# Reading a nanobody interface on a YgjP-like protein

The target is a YgjP-like metallopeptidase domain-containing protein from Dethiobacter alkaliphilus.

Target sequence: MSFEVIRTKRKTVALIINSEGELIVRAPLQTPNSYIEDLVIKKADWIRQTQERIRERNLLYPPLLCREGEWFPYLGQDYQLEFNDYTGQIRLNDDRLLVPHGIDDVKATMILWYKSKAKEVIVKRLDLYSKRLGLEYKAMRITNASRRWGSCSTKGTVNFSWRLVMCPLQVIDYVVIHELCHLKHHNHSQEFWQTVGEYMPDYQIHRKWLADNQRIMDILQ

Its site combines helices, strands and loops, with aromatic, aliphatic and polar side chains. The binder is a nanobody, numbered sequentially along its chain rather than by an antibody scheme.

Starting binder: EVQLVESGGGLVQPGGSLRLSCAASGFTILLYSMSWVRQAPGKGLEWVSYINYDGSRINYADSVKGRFTISRDNSKNTLYLQMNSLRAEDTASYYCARGGLFRQSLYVWGQGTLVTVSS

Modelled complex:
Amino acid sequence: MSFEVIRTKRKTVALIINSEGELIVRAPLQTPNSYIEDLVIKKADWIRQTQERIRERNLLYPPLLCREGEWFPYLGQDYQLEFNDYTGQIRLNDDRLLVPHGIDDVKATMILWYKSKAKEVIVKRLDLYSKRLGLEYKAMRITNASRRWGSCSTKGTVNFSWRLVMCPLQVIDYVVIHELCHLKHHNHSQEFWQTVGEYMPDYQIHRKWLADNQRIMDILQ
Amino acid sequence: EVQLVESGGGLVQPGGSLRLSCAASGFTILLYSMSWVRQAPGKGLEWVSYINYDGSRINYADSVKGRFTISRDNSKNTLYLQMNSLRAEDTASYYCARGGLFRQSLYVWGQGTLVTVSS
Repeated sequence: MSFEVIRTKRKTVALIINSEGELIVRAPLQTPNSYIEDLVIKKADWIRQTQERIRERNLLYPPLLCREGEWFPYLGQDYQLEFNDYTGQIRLNDDRLLVPHGIDDVKATMILWYKSKAKEVIVKRLDLYSKRLGLEYKAMRITNASRRWGSCSTKGTVNFSWRLVMCPLQVIDYVVIHELCHLKHHNHSQEFWQTVGEYMPDYQIHRKWLADNQRIMDILQ
Repeated sequence: EVQLVESGGGLVQPGGSLRLSCAASGFTILLYSMSWVRQAPGKGLEWVSYINYDGSRINYADSVKGRFTISRDNSKNTLYLQMNSLRAEDTASYYCARGGLFRQSLYVWGQGTLVTVSS
């Protein structure tokens, strides 16, 4: 079993399996190699099972490296990355995602583009449903969350991962409605789900879609 | 269990027509892009056609443009391929597939239905 060791100022040894399935060991500066090797052997079943889960997941949604010809999701549709000299900014055209040549950090620029699109799209859907449902929110934020699609604070701030804008619009609407319903019900009680069902009777289809497609949270990090 | 079951294949003369169906079970196709892929005897897989979840984008391989029509009926949970003006080179097993990034996605495949175009 091969692995990389990164020694830093820390108190404990951590076993990390990255999105490519590579084992990385983060260890205190003076940790003996034998201790690390023994820990890896002790955790071998966990390592193998986690690597297999990641490998299976990556077959469905390979990580995006921001290379020419890769397909990027937006509103449930796939757009093929094309670098060009005739646009000054990232643009959608037909089935292409046009990106200007000469960008230093294409991934960071793509994430900023997704955040901008997320704010544009989600704010419109949020305001539509806030008015339709009579549920007033205090503030809206686009976040970098990679473990949840949205949240609602007790103070009435609704938060959405920029990654949500990759999903079909109907799925975005479900998450928007879900977070607005938290203005009435602060937990996932039967009453909460009854309220969601009143506003979106077919919500279970969208909930299942998110569960089956959770890998989207990880394809561009 | 998630399944895709193709039907409608058979023996047809050149110039003839067939309509393939793909019935999905264990999931709804409503929110998924769908594709047809074919494999001629002794050859590799060839992408044929793609339709996104709401039908707003449809693509065809150059070899079938103007002759084949992909469609979906989300209420019946079924994907279709209307094949007209069939040629001998269309002889293949045809597979329905659920995909998002369809050229790199091999999520769910059917068993295939054989189309033979022969005089």

At the outset, the binder's CDR1 loop lies against target I205, H206 and W209, CDR2 reaches target Q77 and D78, and CDR3 meets target L60, Y61 and W71. Every structure and binding outcome here is computed, not measured. Each round makes substitutions in the best binder so far, called the incumbent.

## Round 1

What is the verdict on Y to L at position 53 and L to Y at position 101?

Prediction: Beneficial, and this becomes the incumbent. L53 gives up a hydrogen bond to the backbone of target L75 but packs against target Q77 and P168. Where L101 only grazes target D78, the larger Y101 packs against it and forms a backbone hydrogen bond. Target Q77 also changes binder partners, from S56 to N52. Either substitution could supply the gain.

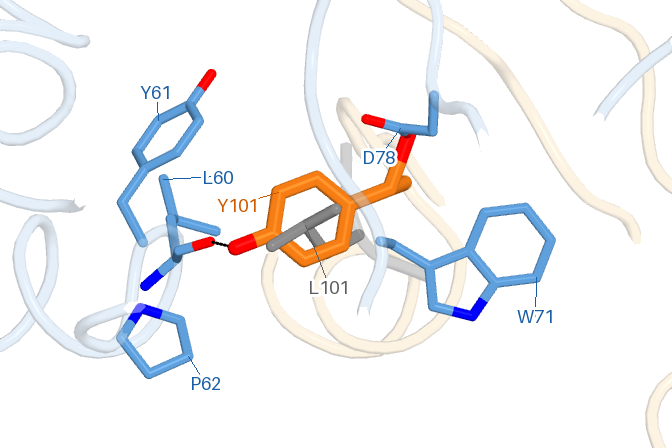
L to Y at position 101 near target L60, Y61, W71 and D78, with the old side chain gray, the new one orange and target residues blue. Dashes in these pictures mark polar contacts in a single prediction; some don't hold up in repeat predictions, and the text doesn't count them.

## Round 2

What binding outcome is expected from Y to K at position 32 and Y to M at position 107?

Prediction: Probably much diminished binding, so the incumbent stays. Binder Y32 packs against target W209 and hydrogen bonds to target N213, while binder Y107 only brushes target L60. The variant has no reliable placement. Losing the ring beside W209 is a plausible cause, since flexible, charged lysine offers no flat face.

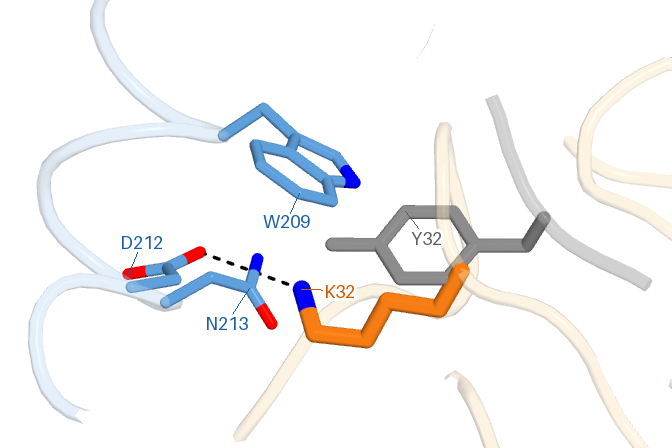
Y to K at position 32, with target W209, D212 and N213.

## Round 3

With Y to H at position 32 and Q to V at position 104, would the binder hold the target more firmly?

Prediction: No, far less firmly, and both are dropped. The model cannot place this variant with confidence. Histidine keeps a ring but may be too short to bridge target W209 and N213 as tyrosine does. Valine may also disturb the packing of binder Q104 against target L60.

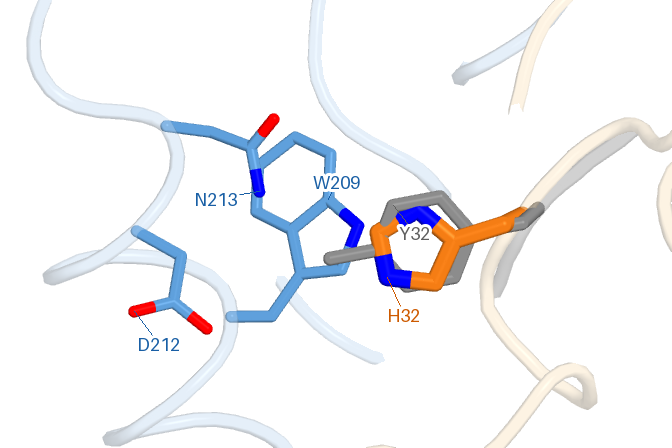
Y to H at position 32, beside target W209, D212 and N213.

## Round 4

Take L to S at position 53, Y to F at 101, Q to R at 104 and Y to D at 107. Does predicted affinity go up or down?

Prediction: Neither direction, it seems, so the incumbent stands. The binder shifts, and F101 leaves target D78 for the largely hydrophobic P73, M166, W209 and I216. Meanwhile, S53 only skims target Q77, R104 loses the packing with target L60, and D107 hardly reaches target Y61. Binder L31 also loses its backbone hydrogen bond to target W209. Gains and losses may cancel.

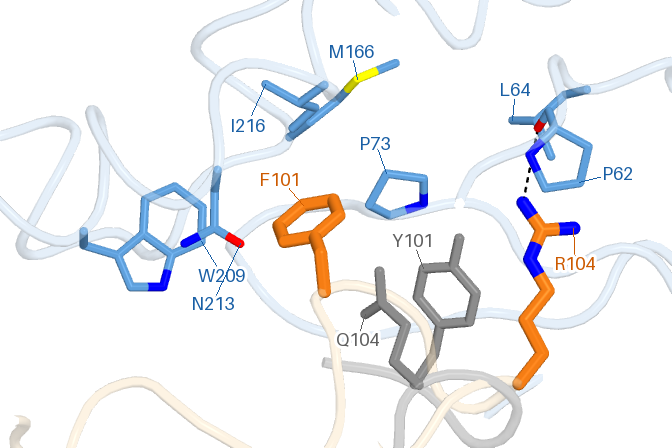
Y to F at position 101 and Q to R at 104, with the earlier binder overlaid on the variant's pose, among target P73, M166, W209 and I216.

## Round 5

Do I to F at position 29, Y to F at 101, F to N at 102 and Y to A at 107 compromise recognition of the target?

Prediction: Yes, severely, and none is kept. No dependable pose emerges. In the incumbent, Y101 meets target D78, F102 packs against target W71, and Y107 contributes little contact. Binder I29 has no steady target partner, so a bulkier residue there might act by distorting CDR1, though the cause is unresolved.

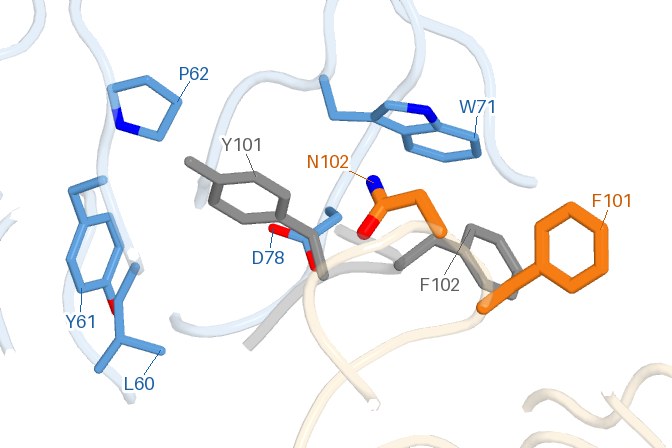
Y to F at position 101 and F to N at 102, overlaid on the earlier pose, near target W71 and D78.

## Round 6

Would L to P at position 30, L to M at 31, Y to F at 32 and N to S at 52 tighten or loosen the modelled grip?

Prediction: Loosen it greatly, leaving the incumbent in place. The variant's position is uncertain. Phenylalanine lacks the hydroxyl that Y32 can offer target N213, serine may fall short of the N52 partner, target Q77, and proline may bend the loop holding L31 against target W209. Blame cannot be assigned among the four.

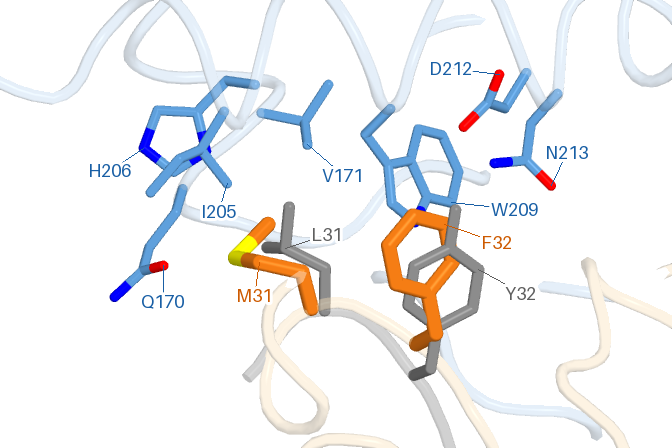
L to M at position 31 and Y to F at 32, near target I205, H206, W209 and N213.

## Round 7

What is the verdict on Y to F at position 101 and Y to A at position 107?

Prediction: Neutral, so the incumbent remains. F101 again trades target D78 for P73, M166, W209 and I216, while A107 loses a marginal contact with target L60. Because this pair is tolerated, the loss in round 5 appears to require the substitution at 29, the one at 102, or both.

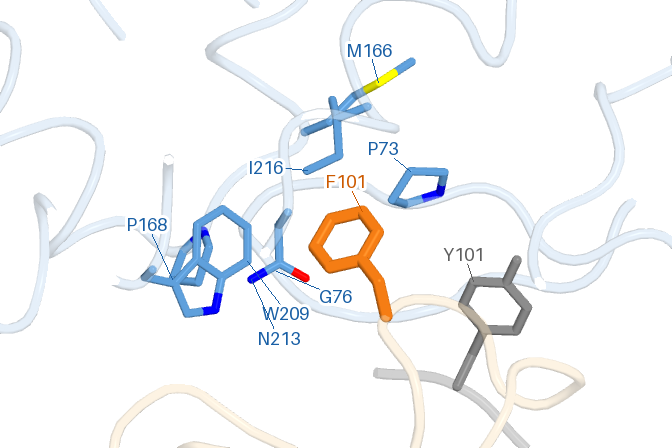
Y to F at position 101, with the earlier binder overlaid on the variant's pose, among target P73, M166, W209 and I216.

## Round 8

What is expected from L to M at position 31, L to N at 53, F to N at 102 and Y to L at 107?

Prediction: Probably much improved binding, and all four enter the incumbent. M31 keeps the backbone hydrogen bond to target W209 and exchanges packing with target V171 for I205. N53 replaces packing with a hydrogen bond to target Q77. N102 still lies against target W71, now also bonding to its backbone and touching target D78. L107 packs against target L60 and Y61.

Elsewhere, binder Y32 moves its hydrogen bond from target N213 to D212, and binder R57 gains one to target Y79. Amides plausibly suit the polar groups around the target's strands, but no substitution earns the credit alone.

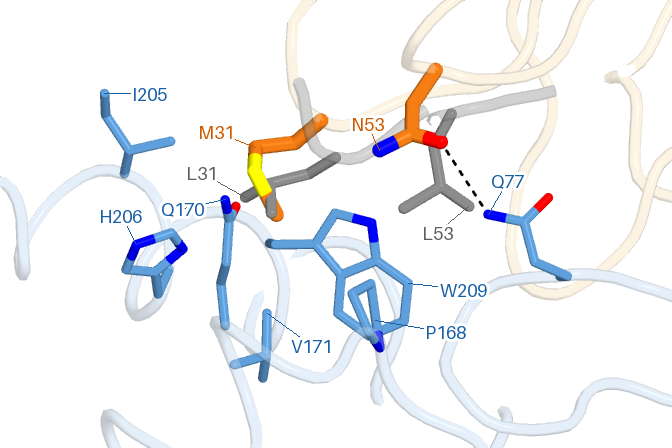
L to M at position 31 and L to N at 53, with target Q77, P168, I205, H206 and W209.

## Round 9

With G to Y at position 100 and L to F at position 107, would the binder hold on more firmly?

Prediction: No, much less firmly, and neither is retained. No trustworthy complex forms in the model. Binder G100 just touches target N213, and a ring there may crowd the interface or strain CDR3. F107 also changes the side chain lying against target L60 and Y61.

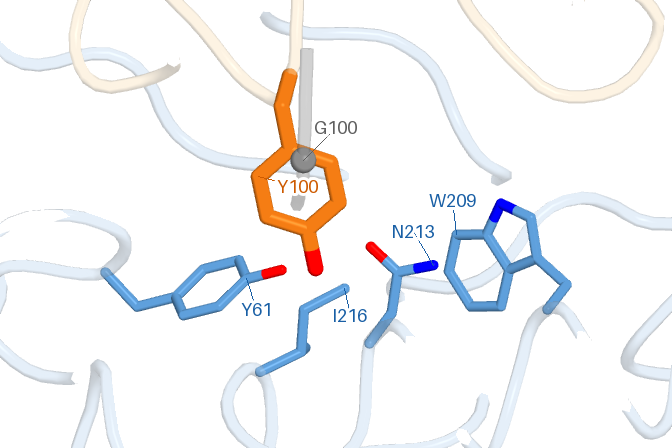
G to Y at position 100, near target Y61, W209, N213 and I216.

## Round 10

Do G to L at position 100 and L to I at position 107 push predicted affinity up or down?

Prediction: Down, sharply, so the incumbent holds. Again the binder cannot be placed reliably. Isoleucine preserves hydrophobic character beside target L60 and Y61, whereas leucine adds bulk to a glycine position near target N213. That makes position 100 the likelier culprit, without proving it.

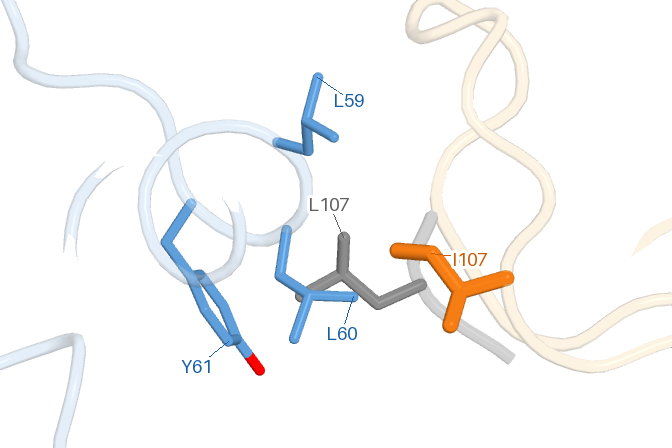
L to I at position 107, beside target L59, L60 and Y61.

## Round 11

Do N to H at position 53 and S to W at position 105 compromise recognition?

Prediction: Yes, badly, and both are discarded. The pose is unresolved. Histidine may not reproduce the hydrogen bond from N53 to target Q77, and tryptophan adds great bulk where S105 has no steady target contact. The contacts do not tell us which matters.

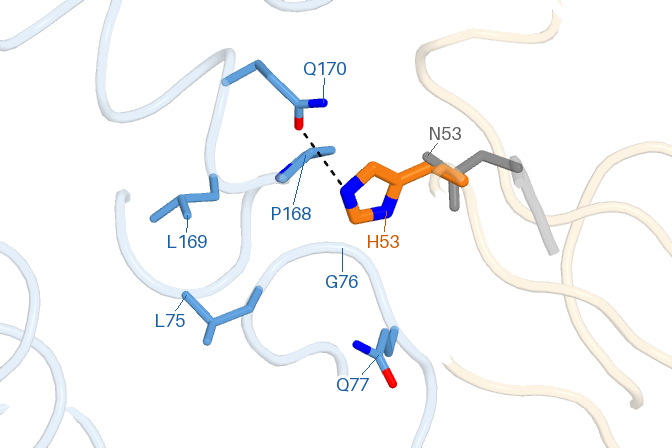
N to H at position 53, near target L75, G76, Q77 and P168.

## Round 12

Would N to S at position 59 and G to N at position 100 tighten or loosen the modelled grip?

Prediction: Loosen it, so the incumbent is unchanged. S59 loses a faint contact with target D95, N100 merely grazes target Y61, D212 and N213, and binder T28 stops packing against target I205. Every replacement of G100 accompanies a loss, suggesting that its small size or flexibility matters, although none is tested alone.

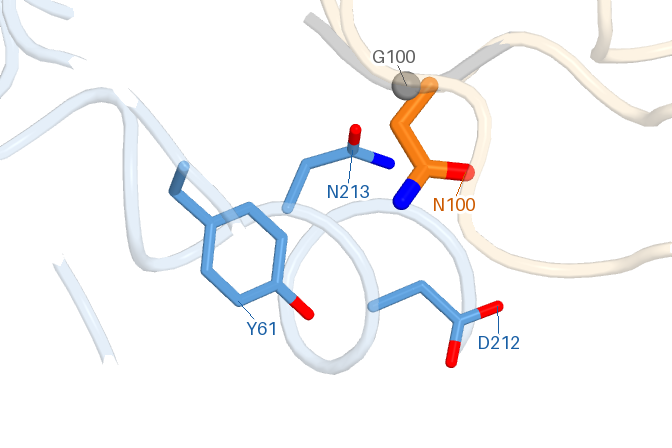
G to N at position 100, with target Y61, D212 and N213.

## Round 13

What is the verdict on S to F at position 105 and L to A at position 107?

Prediction: Beneficial, and the pair joins the incumbent. Unlike S105, F105 finds steady partners in target Y61 and R215, both suited to an aromatic face. A107 gives up the leucine's packing and only brushes target Y61, perhaps making room. Binder F27 gains packing with target K208, and binder Y101 with target P73 and N213.

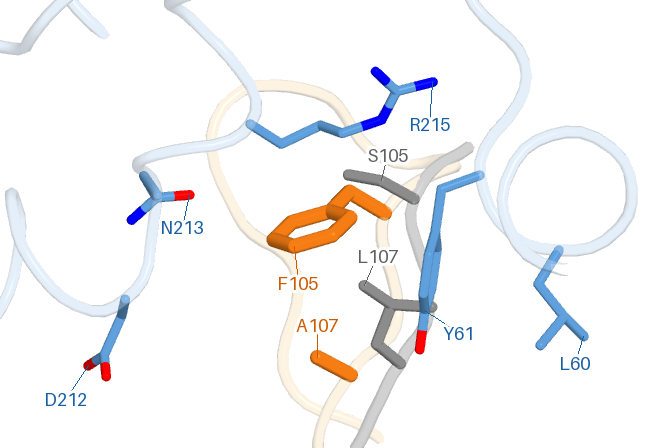
S to F at position 105 and L to A at 107, near target L60, Y61 and R215.

## Round 14

What is expected from M to F at position 31 and Y to S at position 101?

Prediction: Probably much diminished binding, so neither is carried forward. The model finds no convincing placement. Flexible M31 fits among target P168, I205, H206 and W209, where a rigid ring may not. Y101 by now packs against target P73, N213, R215, I216 and I219, a surface serine is too small to cover.

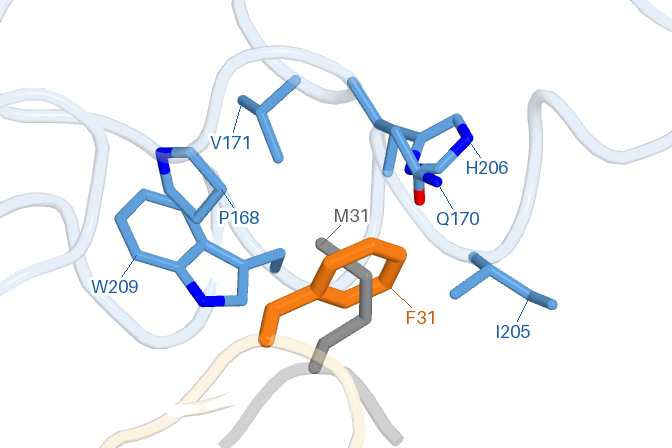
M to F at position 31, among target P168, I205, H206 and W209.

## Round 15

With T to L at position 28 and R to F at position 103, would the binder hold on more firmly?

Prediction: No, far less firmly, and the incumbent stays. The variant lacks a credible pose. Binder R103 packs against target W71 and forms a salt bridge with target D78, which uncharged phenylalanine cannot do. That loss is a plausible cause, though L28 may also upset the packing of T28 against target I205.

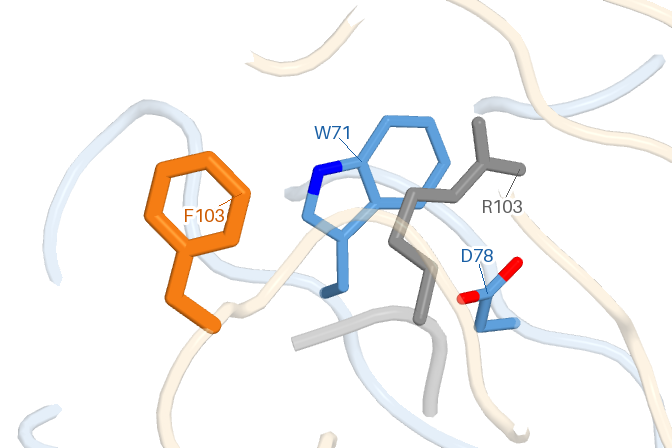
R to F at position 103, overlaid on the earlier pose, with target W71 and D78.

## What the target wants

The best design comes from round 13, with a confidently modelled interface and far better predicted binding than the start. It carries M31, N53, Y101, N102, F105 and A107.

Final binder: EVQLVESGGGLVQPGGSLRLSCAASGFTILMYSMSWVRQAPGKGLEWVSYINNDGSRINYADSVKGRFTISRDNSKNTLYLQMNSLRAEDTASYYCARGGYNRQFLAVWGQGTLVTVSS

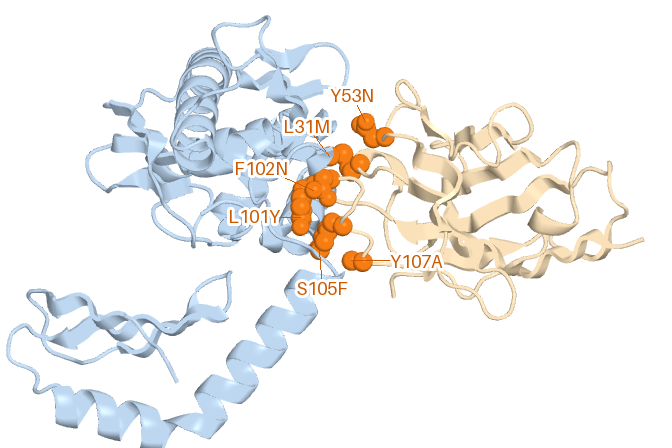
The final complex, with the target pale blue, the binder pale orange and side chains that differ from the start as orange spheres.

Against the target's helices, the predictions favor a flexible hydrophobic side chain at binder position 31 and tyrosine at 32, both meeting target W209. They also favor aromatic rings at 101, near target P73 and I216, and at 105, beside target Y61 and R215. Position 107 can be small.

Along the strands, they favor polar partners: binder N52 and N53 for target Q77, N102 for the backbone of target W71, and R57 for target Y79. Binder R103 and R98 supply positive charges for target D78 and D212, respectively.

The predictions argue against replacing binder G100, Y32 or R103, shrinking Y101 to serine, or putting a ring at 31. Because substitutions always come in groups, each of these preferences remains an inference.